Biochemist: The target is 8-oxo-dGTP diphosphatase from Lysobacter, an enzyme of the kind that clears oxidized nucleotides before they enter DNA. The binder is a 63-residue minibinder.

Target sequence: MSADPTPPIGWVGALLLRDGLVLLGLRALHKRLAPGRWDLPGGHVEPGETPEQALWRELAEETGVGPPADPAAAARIVAEFAFDGVVLRLYAVRDWVGEPRALGDEHQRLQWFAPAQAAALPDLSHPRLGELLRRLA

Starting design: MDKSSEAYDLFLAFLNENADAFEITEDDDDGDTLVIYLKKDASPEVKKKYREVVKKLRELLSQ

Structure prediction before any mutation:
């Protein structure tokens, strides 16, 4: 109880990286915040999940890709937004099964970008994402 | 809209309104990991709003 100072991971997001490109999703127009803006695939870590379980569940739900034979080697922690008592964690993901496509109703479409192009987009979901894309891709 | 989507939207709104109050640095324990956190010198007004947002995020995510 008092001996666990580490804040829980509330969300995970994925930088899917292939052939020098990064995958972004164009947020659906029905979204209340940042509609029609480019964002990373990802979502909430549910009760009973590890962050890595949430990562692969969200990737499957939103893009259709699944974990490869060695999922621990496929995803590396690259960034954390540290809000007091809750963290948004970002993973760089370099290996997966399947071809990404926009599934469900979270995104209008997915698109591969060169990292410099992604970082310079005027319609990213939040202002710090561009800086992160420059540093992490 | 489900509660996890609402929580992420609250997170996005706060970041969009207060991006300059956040700092990006390398993690002392893992130099390959970036950490984004509220600046220590953020204004009292921003810090007050931040605490309110964090409280709401915790409530939304605990359900």
């Amino acid at each position: 109880m008092s001996a666990d100072p580490t804040p829980p991971i509330g969300w995970v997001g994925a930088l899917l990286l292939r052939d020098g490109l990064v995958l972004l999703g164009l947020r659906a127009l029905h979204k209340r915040l940042a509609p029609g803006r480019w964002d990373l695939p990802g979502g909430h870590v549910e009760p009973g999940e590890t962050p890595e379980q949430a990562l692969w569940r969200e990737l499957a739900e939103e893009t259709g890709v699944g974990p490869p034979a060695d999922p621990a080697a496929a995803a590396r922690i690259v960034a954390e937004f540290a809000f007091d008592g809750v963290v948004l964690r970002l993973y760089a993901v370099r290996d997966w099964v399947g071809e990404p496509r926009a599934l469900g109703d979270e995104h209008q479409r997915l698109q591969w970008f060169a990292p410099a192009q992604a970082a310079a987009l005027p319609d990213l979901s939040h202002p710090r994402l561009g800086e992160l894309l420059r540093r992490l891709a | 809209m489900d509660k996890s989507s609402e929580a992420y939207d609250l997170f996005l709104a706060f970041l969009n309104e207060n991006a300059d109050a956040f700092e990006i640095t390398e993690d002392d324990d893992d130099g390959d990991t970036l950490v984004i956190y509220l600046k220590k010198d953020a204004s009292p007004e921003v810090k007050k709003k931040y605490r309110e947002v964090v409280k709401k995020l915790r409530e939304l995510l605990s359900q």

Where does it sit?

Structural biologist: Its first helix lies across the target's Trp11, Phe81, Phe83 and Leu88, reaching His126, Pro127 and Arg128. A binder strand carrying Leu34 and Ile36 pairs with the target's backbone from Val78 to Ala82, and a second helix covers the target's Phe83 and Asp84. All structures and binding outcomes here are computed, with nothing measured experimentally.

Biochemist: What does the binder mutation F14L do?

Structural biologist: Predicted affinity is higher, so this mutant becomes the reference, the design we build on and compare against. Leu14, in the first helix, rests against the target's Phe83 just as phenylalanine does. Nearby, binder Leu12 gains contact with target Arg27, and binder Leu15 with target Arg128, though some packing on target Trp11 goes. The smaller side chain may let the helix settle differently.

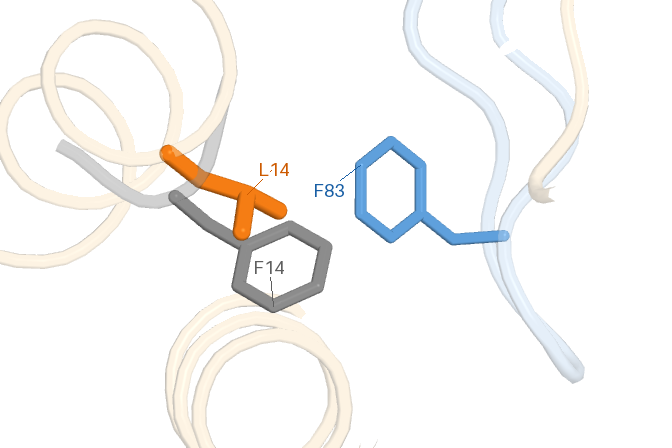
F14L beside target Phe83, with the old side chain gray, the new one orange and the target residue blue. These views use one predicted model apiece and draw its polar contacts as dashes; some don't hold up in repeat predictions, and the text doesn't count them.

Biochemist: And E6D, in the same helix?

Structural biologist: It is predicted to be harmful. Binder Glu6 only grazes the target's Arg32, whereas Asp6 forms a salt bridge with it, but binder Val54 loses target Asp84. Aspartate suits helices less well than glutamate, which may outweigh the new ion pair.

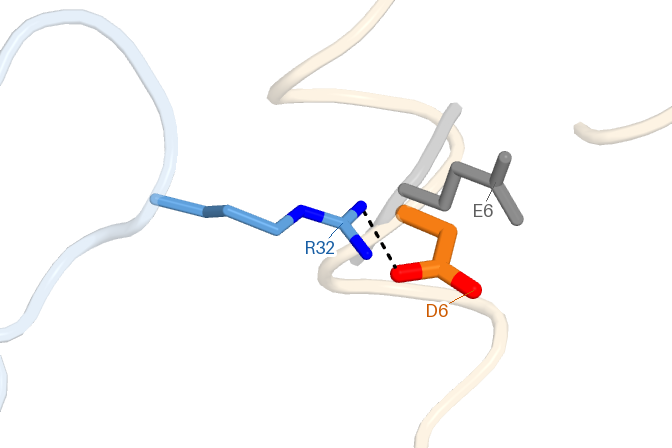
E6D with target Arg32.

Biochemist: How about Y8K?

Structural biologist: This mutant is far less likely to bind, by the model. Binder Tyr8 lies against the target's Trp11, Asp39 and Leu88 and hydrogen-bonds to Asp39. Lysine cannot be placed reliably. It could in principle pair with aspartate, but it lacks the broad ring that this site seems to need.

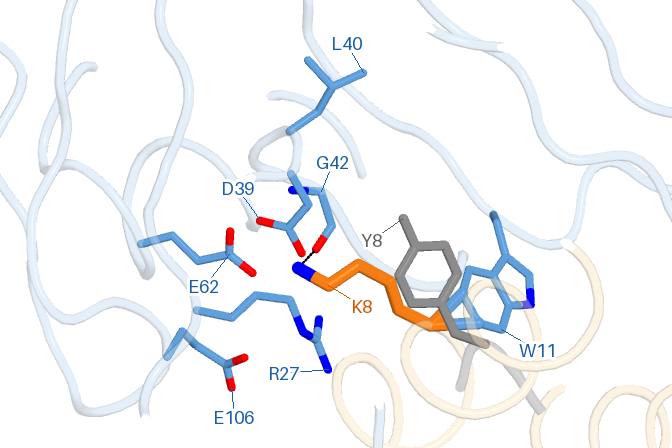
Y8K among target residues including Trp11, Arg27 and Asp39.

Biochemist: What happens with S4G?

Structural biologist: It is predicted to be neutral, and the reference stands. Binder Ser4, in the loop before the first helix, has no lasting partner, and glycine only brushes the target's Trp11 and His44. Elsewhere, binder Ala19 and Thr33 gain packing against target Arg128 and Val78 respectively, while binder Leu12 loses target Arg27.

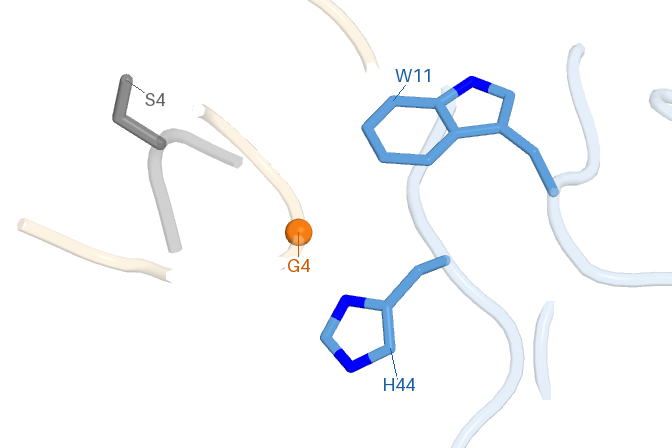
S4G near target Trp11 and His44, with the old binder laid onto the new pose.

Biochemist: What about D20L, toward the other end of that helix?

Structural biologist: Predicted affinity is much lower. Binder Asp20 makes only glancing contact with the target's Arg128, and leucine finds no steady partner. The contacts hardly explain so large an effect, though a negative charge near arginine can matter without close packing.

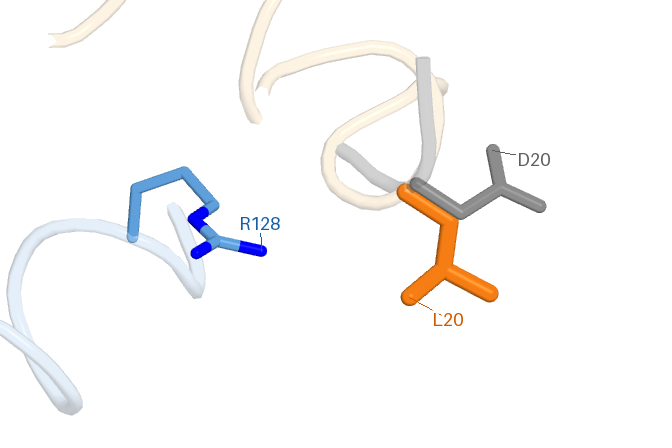
D20L with target Arg128.

Biochemist: And next door, A19E?

Structural biologist: That is predicted to be strongly deleterious. Binder Ala19 sits against the target's Pro127, and its backbone hydrogen-bonds to target Arg128. The glutamate has no dependable modelled position. My inference is that the helix approaches too closely here for a long side chain, even one whose charge complements arginine.

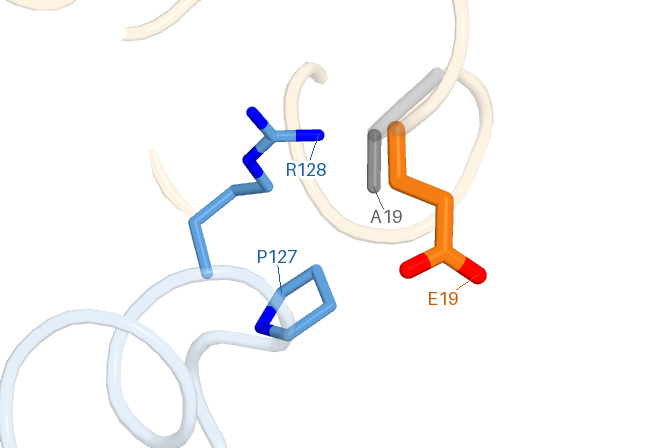
A19E with target Pro127 and Arg128.

Biochemist: How does the double mutant S5E/L15A fare?

Structural biologist: It underperforms badly in silico. Binder position 5 has no stable contact before or after. Binder Leu15 spans the target's Phe81, His126 and Arg128, whereas alanine reaches only Pro127. The binder's Leu14 and Phe22 also lose target Phe83. Lost hydrophobic bulk is a plausible cause, but the two mutations cannot be separated here.

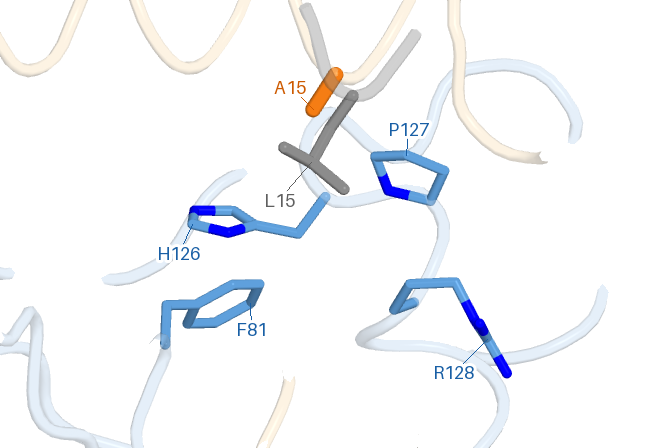
L15A with target Phe81, His126, Pro127 and Arg128.

Biochemist: Back at position 6, what does E6L give?

Structural biologist: A much lower predicted affinity. Binder Glu6's light touch on target Arg32 gives way to a leucine whose placement is uncertain. Leucine is a good helix former, so helix preference cannot explain both this and E6D. Perhaps glutamate serves by combining negative charge with a good fit to the helix.

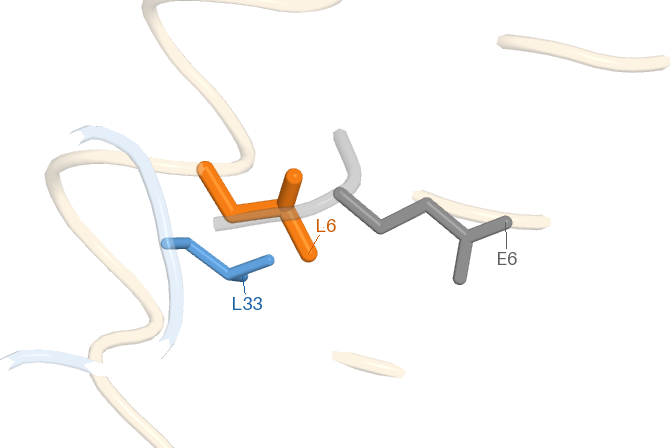
E6L near target Leu33, with the old binder superimposed on the new pose.

Biochemist: What about N16L?

Structural biologist: The mutation is predicted to be very harmful. Binder Asn16, in the first helix, hydrogen-bonds to the target's Arg37 and the backbone of Ser125, and leans on His126. Leucine is similar in size but its side chain cannot make those bonds, which may be why the model finds no convincing position for it.

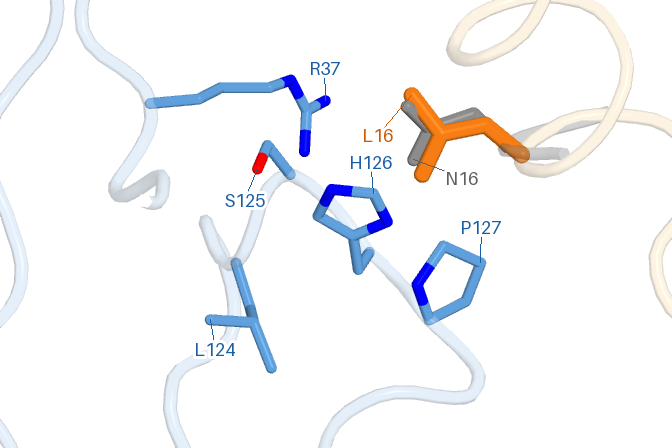
N16L among target residues including Arg37, Ser125 and His126.

Biochemist: And M1V, at the binder's amino terminus?

Structural biologist: By the model, binding is far less likely. Neither methionine nor valine holds a contact with the target. Elsewhere, the binder's Tyr8, Leu14 and Leu15 lose the target's Leu88, Phe83 and Arg128 respectively. Nothing local explains why a terminal mutation would do that.

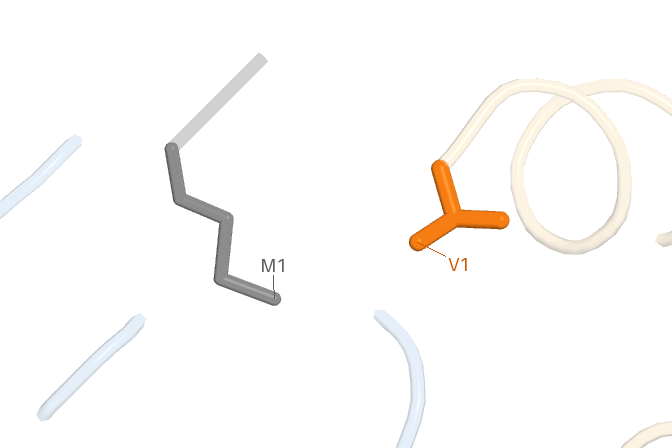
M1V, with the old binder laid onto the new pose and no target residue close enough to draw.

Biochemist: What does D20S do?

Structural biologist: It is predicted to be strongly deleterious. Serine lacks the aspartate's faint contact with target Arg128, and the same packing disappears as with M1V, although binder Glu6 gains a salt bridge to target Arg32. Since both a hydrophobic and a small polar replacement fare poorly, the charge at position 20 may be what counts.

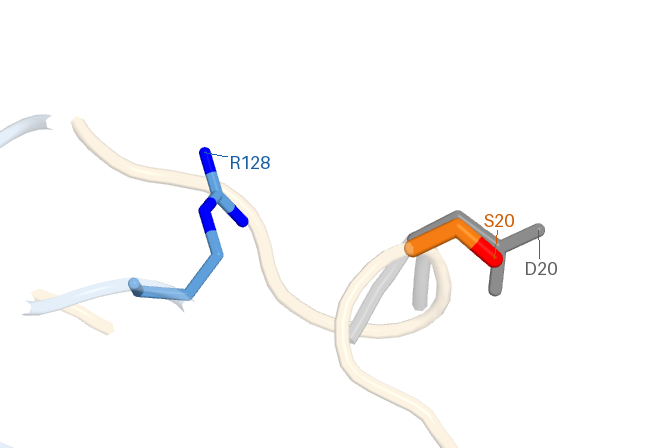
D20S with target Arg128.

Biochemist: How about Y8T?

Structural biologist: Predicted affinity is far lower. Threonine keeps a hydroxyl, but cannot be positioned with confidence. It is probably too short to reach target Asp39 while covering target Trp11 and Leu88. Together with Y8K, this suggests that polarity alone cannot replace the tyrosine.

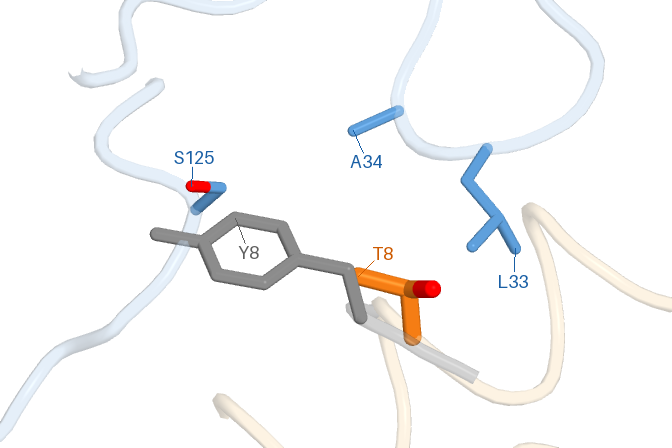
Y8T near target Leu33, Ala34 and Ser125, with the old binder overlaid on the new pose.

Biochemist: What comes of S4G/Y50E?

Structural biologist: It outperforms the reference in silico and replaces it, so both mutations carry forward with F14L. Binder Gly4 just skims target His44. In the second helix, Glu50 keeps the tyrosine's contact with target Phe83 and its hydrogen bond to the backbone of target Asp84. Binder Ser5 gains a hydrogen bond to target Lys31, and binder Ala13 and Ala19 gain packing with target Leu33 and Arg128, while some other contacts go, including binder Tyr8 with target Leu88. Because S4G alone is neutral, the gain points to Y50E, at least alongside Gly4, though its unchanged partners don't reveal why.

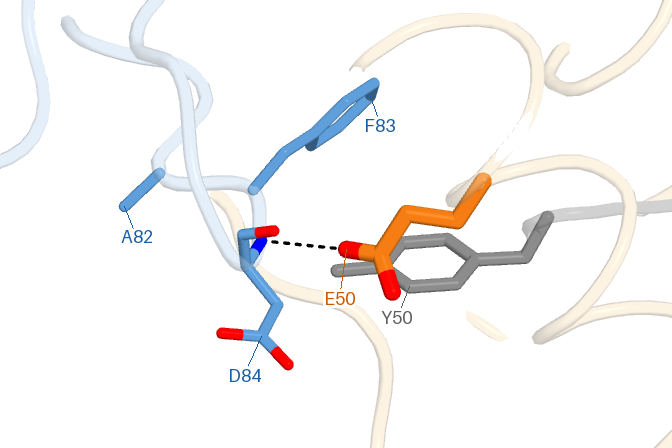
Y50E with target Ala82, Phe83 and Asp84.

Biochemist: From there, what about F11W/E50Y?

Structural biologist: The pair is predicted to be very harmful. In the first helix, Trp11 keeps the binder phenylalanine's contacts with target Phe81, Phe83 and Leu88 and adds His126. Binder Tyr50 has the same partners as Glu50. However, the binder's Leu14 and Phe22 come off target Phe83, and binder Val54 off target Asp84. The reversion probably gives back the earlier gain, and the size of the drop suggests that the bulkier tryptophan costs something too.

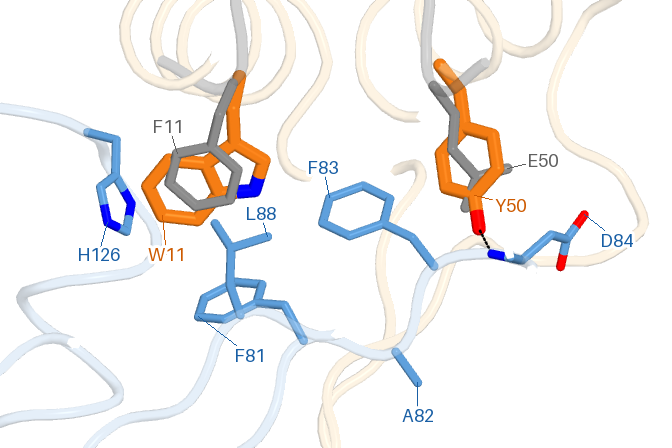
F11W/E50Y among target residues including Phe81, Phe83, Asp84, Leu88 and His126.

Biochemist: And M1H?

Structural biologist: It is predicted to be harmless but brings no gain, so the reference keeps methionine. Binder Met1 now brushes target Glu106, and histidine brushes target Arg32 instead. Binder Ala19 and Thr33 lose some packing. Despite M1V, then, methionine itself seems dispensable, at least in this background.

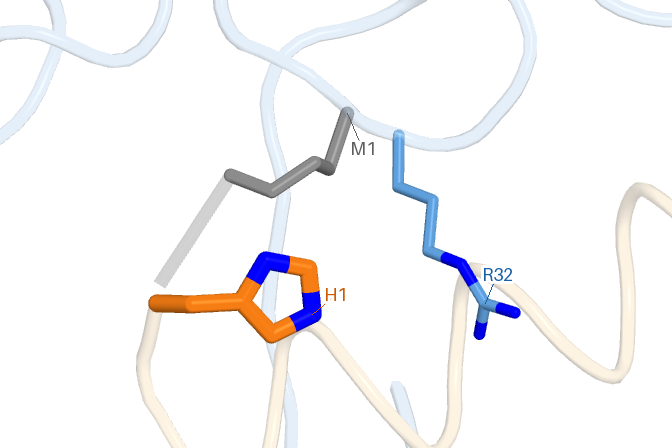
M1H near target Arg32, with the old binder laid onto the new pose.

Biochemist: What does L15K/A19I do?

Structural biologist: This mutant is much less likely to bind, by the model. In the reference, binder Leu15 contacts target Phe81, His126 and Arg128, and binder Ala19 nestles against target Pro127 and Arg128. Neither replacement takes up a trustworthy position. Lysine would bring positive charge near arginine, and isoleucine might crowd a close approach, but neither can be blamed alone.

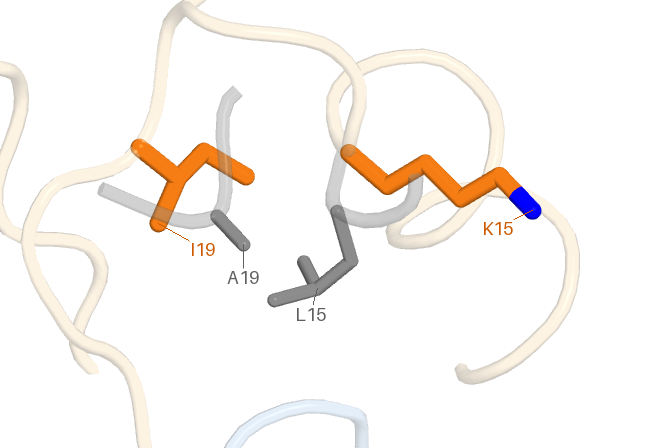
L15K/A19I, with the old binder superimposed on the new pose and no target residue near enough to draw.

Biochemist: Which design comes out best overall?

Structural biologist: The one carrying S4G/F14L/Y50E. Its predicted affinity is far higher than the starting design's, and its interface is modelled with confidence.

Final sequence: MDKGSEAYDLFLALLNENADAFEITEDDDDGDTLVIYLKKDASPEVKKKEREVVKKLRELLSQ

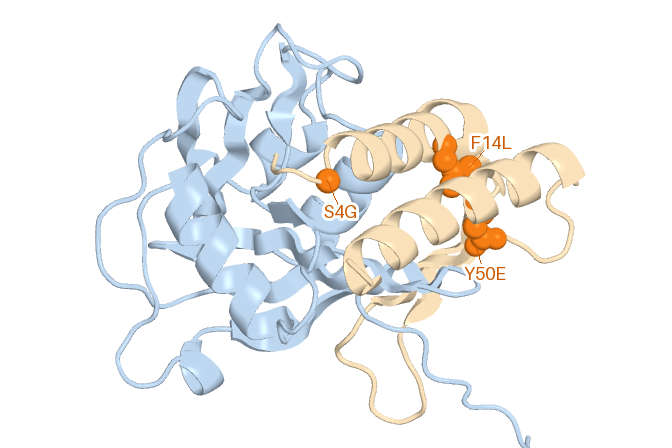
The whole final complex, with the target pale blue, the binder pale orange and side chains that differ from the start as orange spheres.

Biochemist: So what does this target want from a binder?

Structural biologist: The predictions favor a hydrophobic helix face, with binder Phe11, Leu14 and Leu15 over the target's Phe81, Phe83 and Leu88. Fit seems to matter more than bulk, since leucine beats phenylalanine at 14. Around that face they favor binder Tyr8 for its ring and its hydrogen bond to target Asp39, binder Asn16 for its bond to the backbone of target Ser125, and a small residue at 19. They also favor glutamate at binder positions 6 and 50 and aspartate at 20, while glycine is tolerated at 4.

The strand pairing through binder Leu34 and Ile36 and the salt bridge from binder Asp9 to target Arg27 appear in both starting and final designs. In the final one, binder Val54, Leu57, Arg58 and Leu61 add packing from the second helix. No mutant probes these positions.

The predictions argue against replacing the binder's Tyr8 or Asn16 with side chains that cannot reproduce their contacts, enlarging Ala19, or removing the acids at 6 and 20, however marginal they look. With less certainty, because the evidence comes from double mutants, they also disfavor tryptophan at 11 and a small or positively charged residue at 15.